The target is spore-associated protein A from Actinomycetes, possibly a single domain of it: MALTKGTVYLTYNSATGKNCVVTVRNSSGAALYMTAEVAVADTYPNSNVQDVGFYTSYAGPVYVNAAGKCVAWGGNIDYSGRWNGRSNCG

The starting binder is a nanobody, numbered sequentially along its chain: QVQLQESGGGLVQAGGSLRLSCAASAADLRYYNVGWYRQAPGKERAAAAAADPLGGTVAADSVKGRFTISRDNAKNTVYLQMNSLKPEDTAVYYCAAGYLNSDGNVYWGQGTQVTVSS

The site lies mostly on the target's strands. The binder's CDR2 covers target Y33 and the stretch from Q50 to F54, while CDR3 runs along target Y79 to W83 and reaches L3 and T4. All structures and binding effects here are computed, and only experiments could confirm them. Each step makes one replacement in the working design, the best one so far.

Binder N33, in CDR1, hydrogen-bonds to target Y33 and rests against both that ring and Y79. Suppose N33D were present. Would the nanobody be predicted to bind more poorly?

No, about as well as before. Aspartate keeps the bond and the packing with target Y33, though not the contact with Y79. Its similar size and polarity probably let it fill the same role. The starting sequence remains the working design.

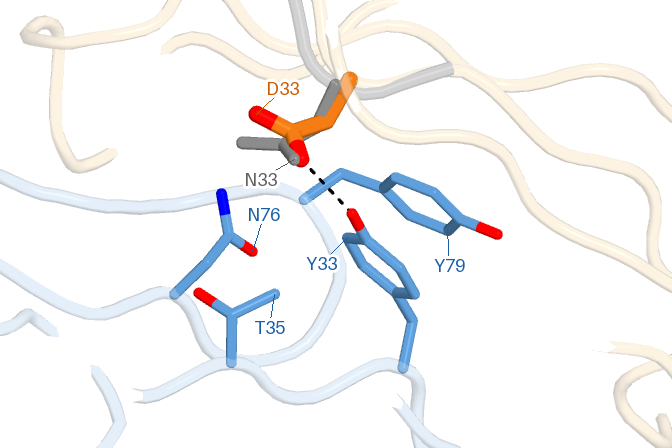
N33D beside target Y33, T35, N76 and Y79, with the old side chain in gray, the new one in orange and the target's residues in blue. In every panel, a dashed line is a polar contact in that particular model; only those that persist from model to model count as bonds in the text.

The next step, N33I, replaces the same asparagine, with its bond to target Y33 and its packing on Y33 and Y79. Weaker or stronger in prediction: the binder with isoleucine here?

Weaker, and the replacement is dropped. No reliable bound arrangement emerges, so there are no new contacts to read. Isoleucine's branched hydrocarbon cannot make the hydrogen bond that asparagine and aspartate share, which may be the cost.

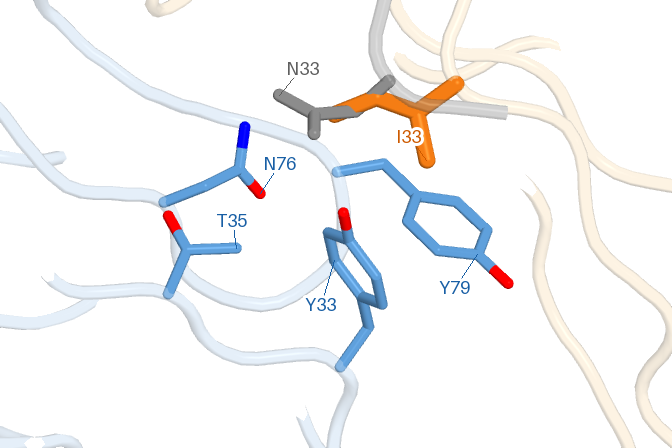
N33I with target Y33, T35, N76 and Y79.

Binder A96, at the base of CDR3, sits against target Y79. Does A96E weaken or strengthen modelled binding?

Neither; it holds steady, and alanine stays. The glutamate still touches Y79 but comes close to target D78, another negative charge. Meanwhile binder R45 gains a salt bridge to D78, so repulsion and attraction may roughly cancel.

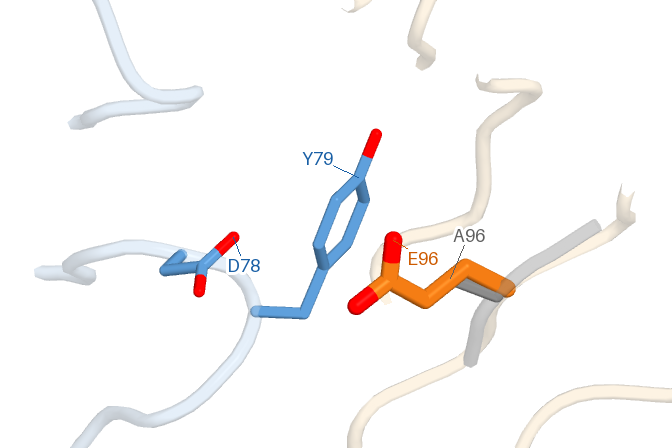
A96E with target D78 and Y79.

In CDR2, binder D52 hydrogen-bonds to target Q50 and, through its backbone, to target Y33. Does D52Y confer improved recognition of the target in the prediction?

No; recognition is essentially unaffected, and the replacement is not kept. The tyrosine gives up both bonds, instead lying against target T35, E37 and V52 and hydrogen-bonding to E37. Binder N33 gains a bond to target N76, while binder V58 loses touch with target Y33. This looks like an even trade of contacts.

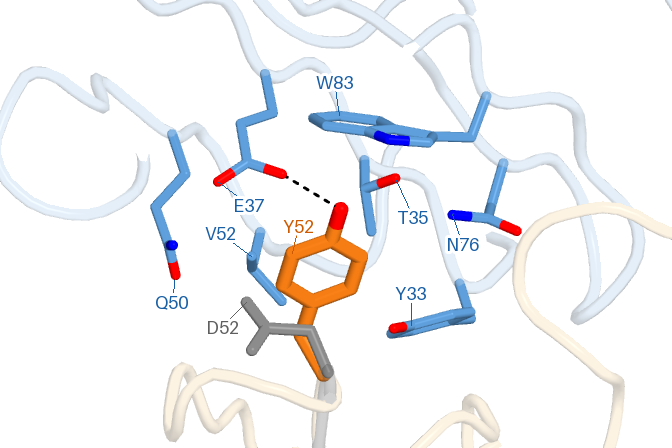
D52Y with target Y33, T35, E37, Q50, V52, N76 and W83.

Binder G98, in CDR3, only grazes target Y79. Is the G98P variant expected to be a poorer binder than the working design?

Yes, a far poorer one, with no dependable placement on the target. Glycine allows backbone angles that proline's ring forbids, so the replacement may distort CDR3. G98 stays.

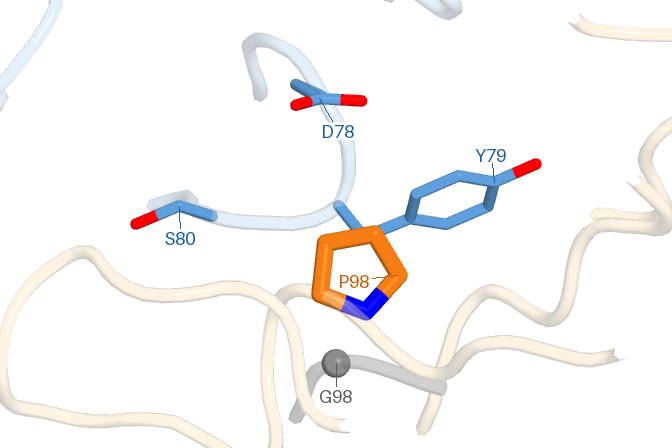
G98P, laid onto the earlier design's pose, with target D78, Y79 and S80.

Binder N101, also in CDR3, leans on target R82 and W83 and hydrogen-bonds to the backbone of W83. Suppose N101L were present. Would predicted binding suffer?

Yes, it would, and the complex becomes uncertain. Leucine is close to asparagine in size but has no amide to offer the target's backbone, a plausible reason for the loss. Asparagine is retained.

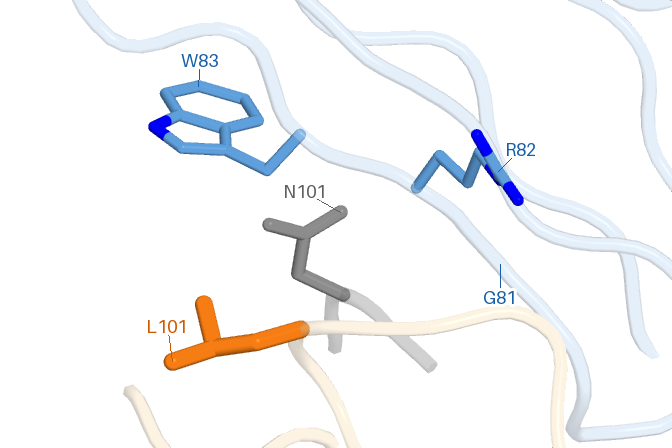
N101L with target G81, R82 and W83.

Its neighbour, binder S102, makes a backbone-to-backbone hydrogen bond with target G81. Weaker or stronger, as computed: the binder with S102Q?

Neither. Glutamine keeps that bond and adds no contact. Because the bond uses only main-chain atoms, it can presumably survive a longer side chain. The working design is unchanged.

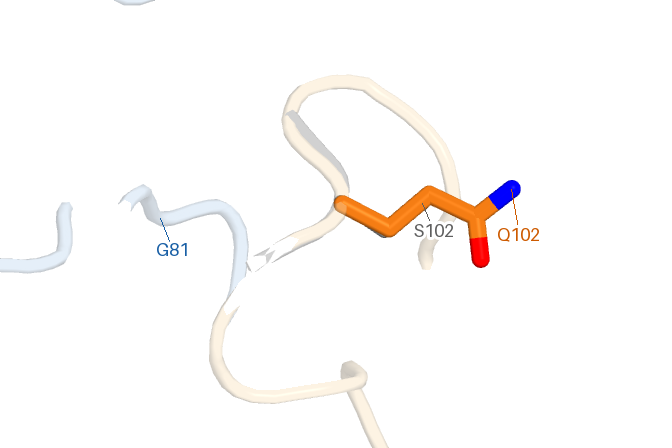
S102Q with target G81.

Back in CDR2, the backbone of binder A51 hydrogen-bonds to target Y33. Does A51P weaken or strengthen predicted binding?

It weakens it greatly, leaving no trustworthy docked structure. Proline lacks a backbone NH and restricts the chain's shape, and either could disrupt the bond to Y33. Alanine stays.

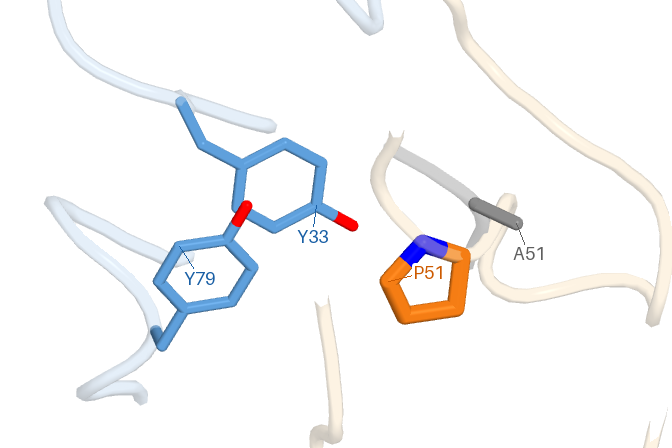
A51P with target Y33 and Y79.

Binder Y99, in CDR3, makes only glancing contact with target Y79 and G81. Does Y99I improve modelled recognition of the target?

No, recognition becomes much worse, and the binder finds no convincing position. Such light contacts do not explain so large a loss. The tyrosine, which is kept, may support the loop's own shape.

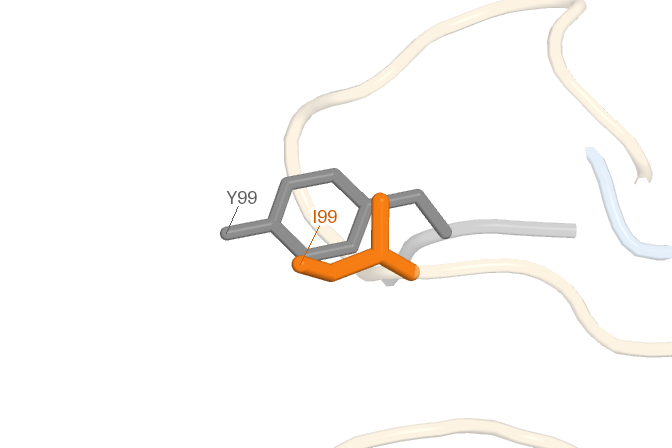
Y99I, with no target residue close enough to be drawn.

Binder V34, in CDR1, just brushes target Y79. Is the V34P variant predicted to bind more poorly than the working design?

Yes, it is a poorer binder in the prediction, with no well-defined complex. This position normally belongs to a strand of the nanobody fold, where proline could break the backbone bonding and shift neighbouring N33. Valine remains.

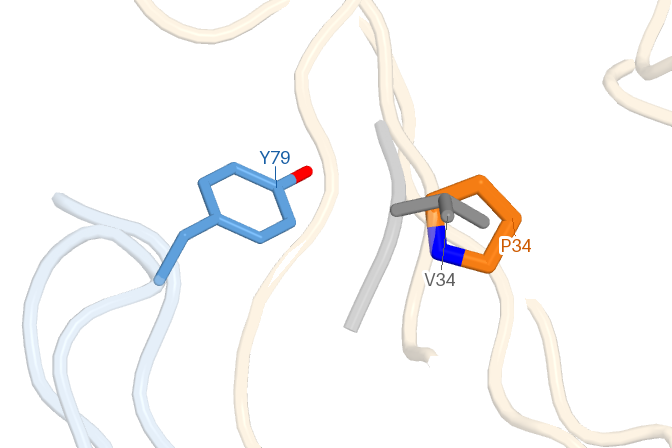
V34P with target Y79.

The next step returns to binder S102 and its main-chain bond to target G81. Suppose S102D were present. Would the nanobody be expected to bind more poorly?

No, better, and S102D enters the working design. Aspartate shows the same single bond as serine and glutamine, so the contacts do not explain the gain. Its negative charge might suit nearby target R82, but no salt bridge appears.

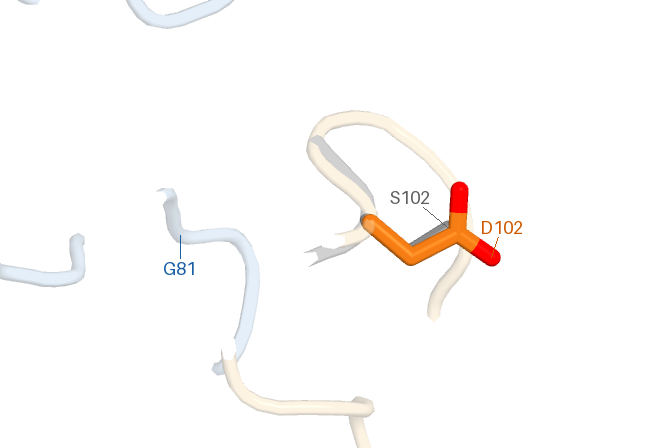
S102D with target G81.

With D102 in place, binder N33 still bonds to and rests against target Y33. Weaker or stronger in prediction: this binder with N33D?

Neither, as before. Aspartate keeps both contacts and adds a hydrogen bond to target N76, while binder L100 loses a main-chain bond to target R82. The gain and loss may offset each other, and N33 stays.

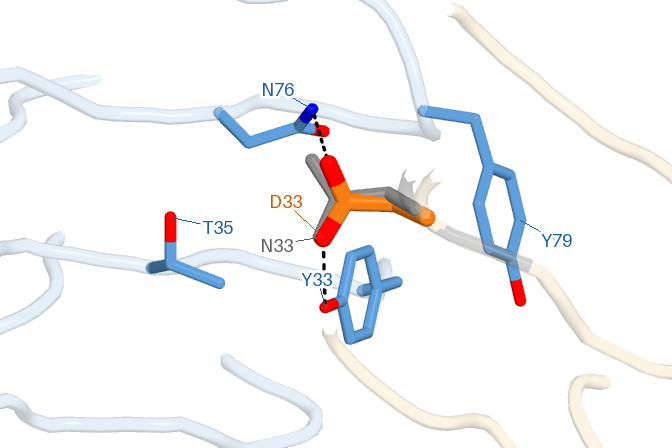
N33D in the design carrying D102, with target Y33, T35, N76 and Y79.

Binder N101 still touches target R82 and W83 and bonds to the W83 backbone. Does N101W weaken or strengthen computed binding?

It weakens it and is set aside. Tryptophan keeps only the packing on W83. Binder L100 also loses its bond to target R82 and its contact with W83, and binder D52 loses its backbone bond to target Y33. Together with leucine, this suggests that the position needs its small polar amide more than it needs hydrophobic surface.

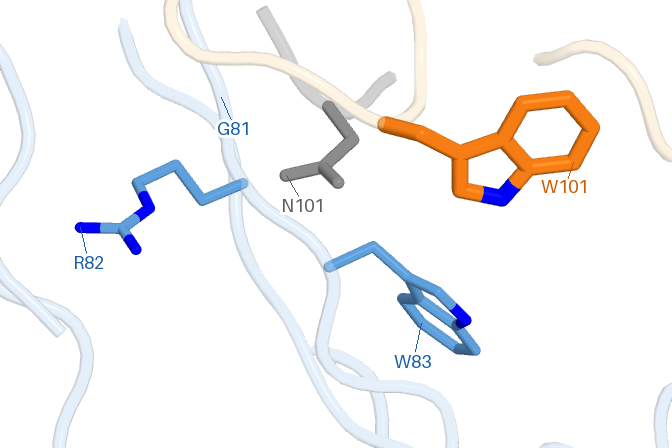
N101W with target G81, R82 and W83.

Binder N105, in CDR3, lightly touches target S80. Does N105G confer better predicted recognition of the target?

No, recognition worsens, so asparagine stays. Glycine makes no persistent contact with the target. The lost touch seems too small to account for this, but a second glycine beside binder G104 may leave the loop too flexible.

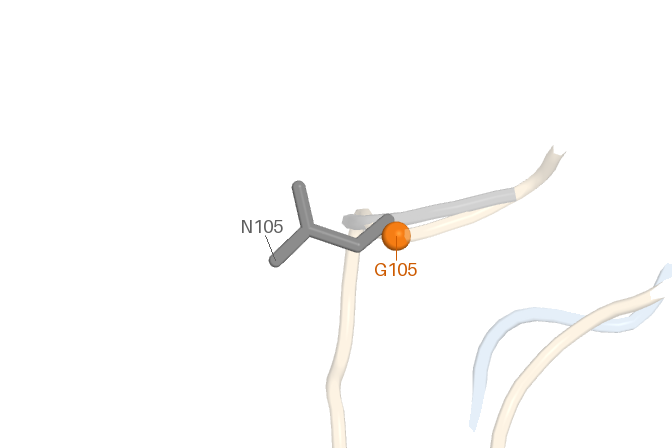
N105G, with no target residue near enough to be drawn.

Binder D52 holds target Q50 by one hydrogen bond and target Y33 by another from its backbone. Is the D52N variant modelled as a poorer binder than the working design?

No, as a better one, and D52N joins S102D in the working design. Asparagine keeps both bonds and adds packing on target V52. Shedding a negative charge near target E37 may help too. Tyrosine was also neutral and reached V52, but it sacrificed the two bonds, which may be why it brought no gain.

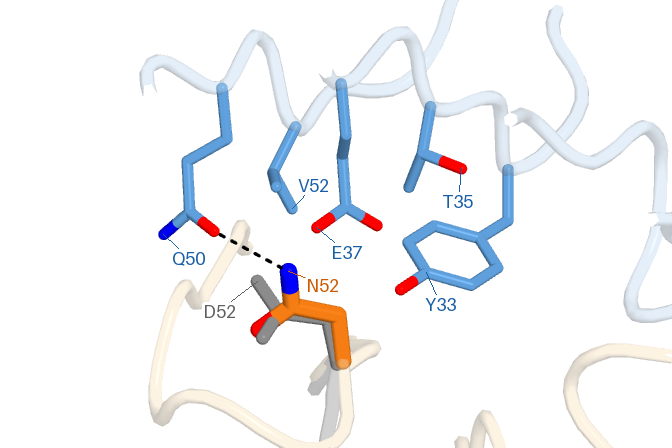
D52N with target Y33, T35, E37, Q50 and V52.

Binder V106, in CDR3, lies against target Y79 and S80. Suppose V106L were present. Would predicted binding become poorer?

Yes, and valine is retained. Leucine touches only Y79. Binder A50 loses its contact with target Y79, and binder D103 loses its bond to target S80 and its packing on R82. The longer side chain probably nudges a closely fitted interface out of place.

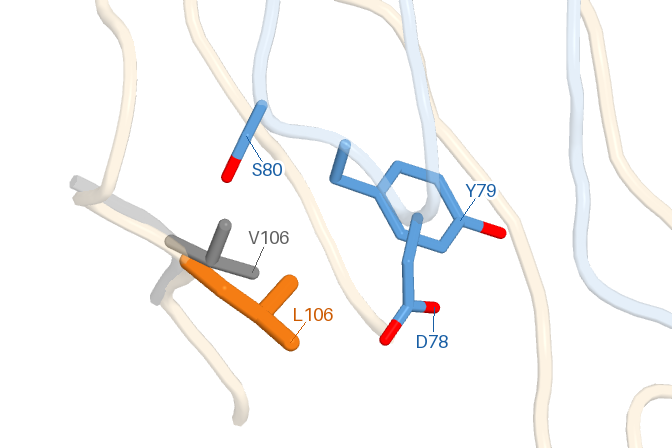
V106L with target D78, Y79 and S80.

The best design overall carries S102D and D52N. It is predicted to bind far better than the start, with moderate confidence in its modelled interface: QVQLQESGGGLVQAGGSLRLSCAASAADLRYYNVGWYRQAPGKERAAAAAANPLGGTVAADSVKGRFTISRDNAKNTVYLQMNSLKPEDTAVYYCAAGYLNDDGNVYWGQGTQVTVSS

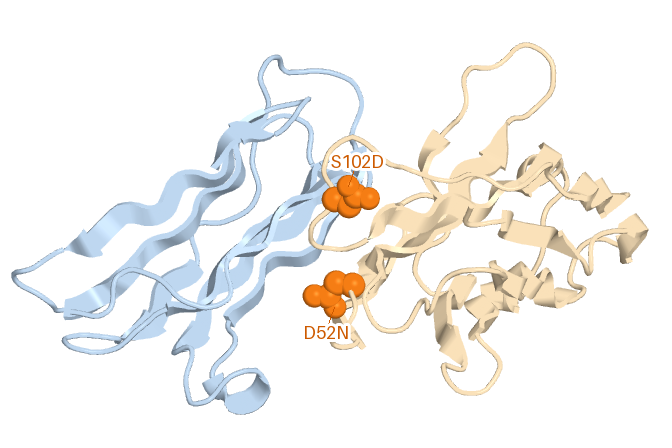
The whole final complex, with the target in pale blue, the binder in pale orange and the side chains that differ from the start as orange spheres.

The predictions favor a binder that grips two parts of this target. Around target Y33, they favor a small hydrogen-bonding side chain at binder 33, either asparagine or aspartate, an available backbone at 51, and asparagine at 52 to reach target Q50 and V52. Binder A47, A50 and V58 cover target F54, and binder L54 meets target Y44, P45 and N48, though these binder positions were not varied.

Along target D78 to W83, the modelled grip relies heavily on hydrogen bonds involving backbone atoms, from binder 100 to 104. The preferred side chains are asparagine at 101, aspartate at 102 and compact valine at 106. Binder D103 ties target T4 to S80 and G81, L100 rests on W83, and framework Y37 bonds to D78 and lies against Y79.

The predictions disfavor proline at binder 34, 51 and 98, isoleucine at 33, leucine or tryptophan at 101, and leucine at 106. They also favor keeping binder G98, Y99 and N105, which hardly meet the target yet may hold CDR3 in the shape it needs.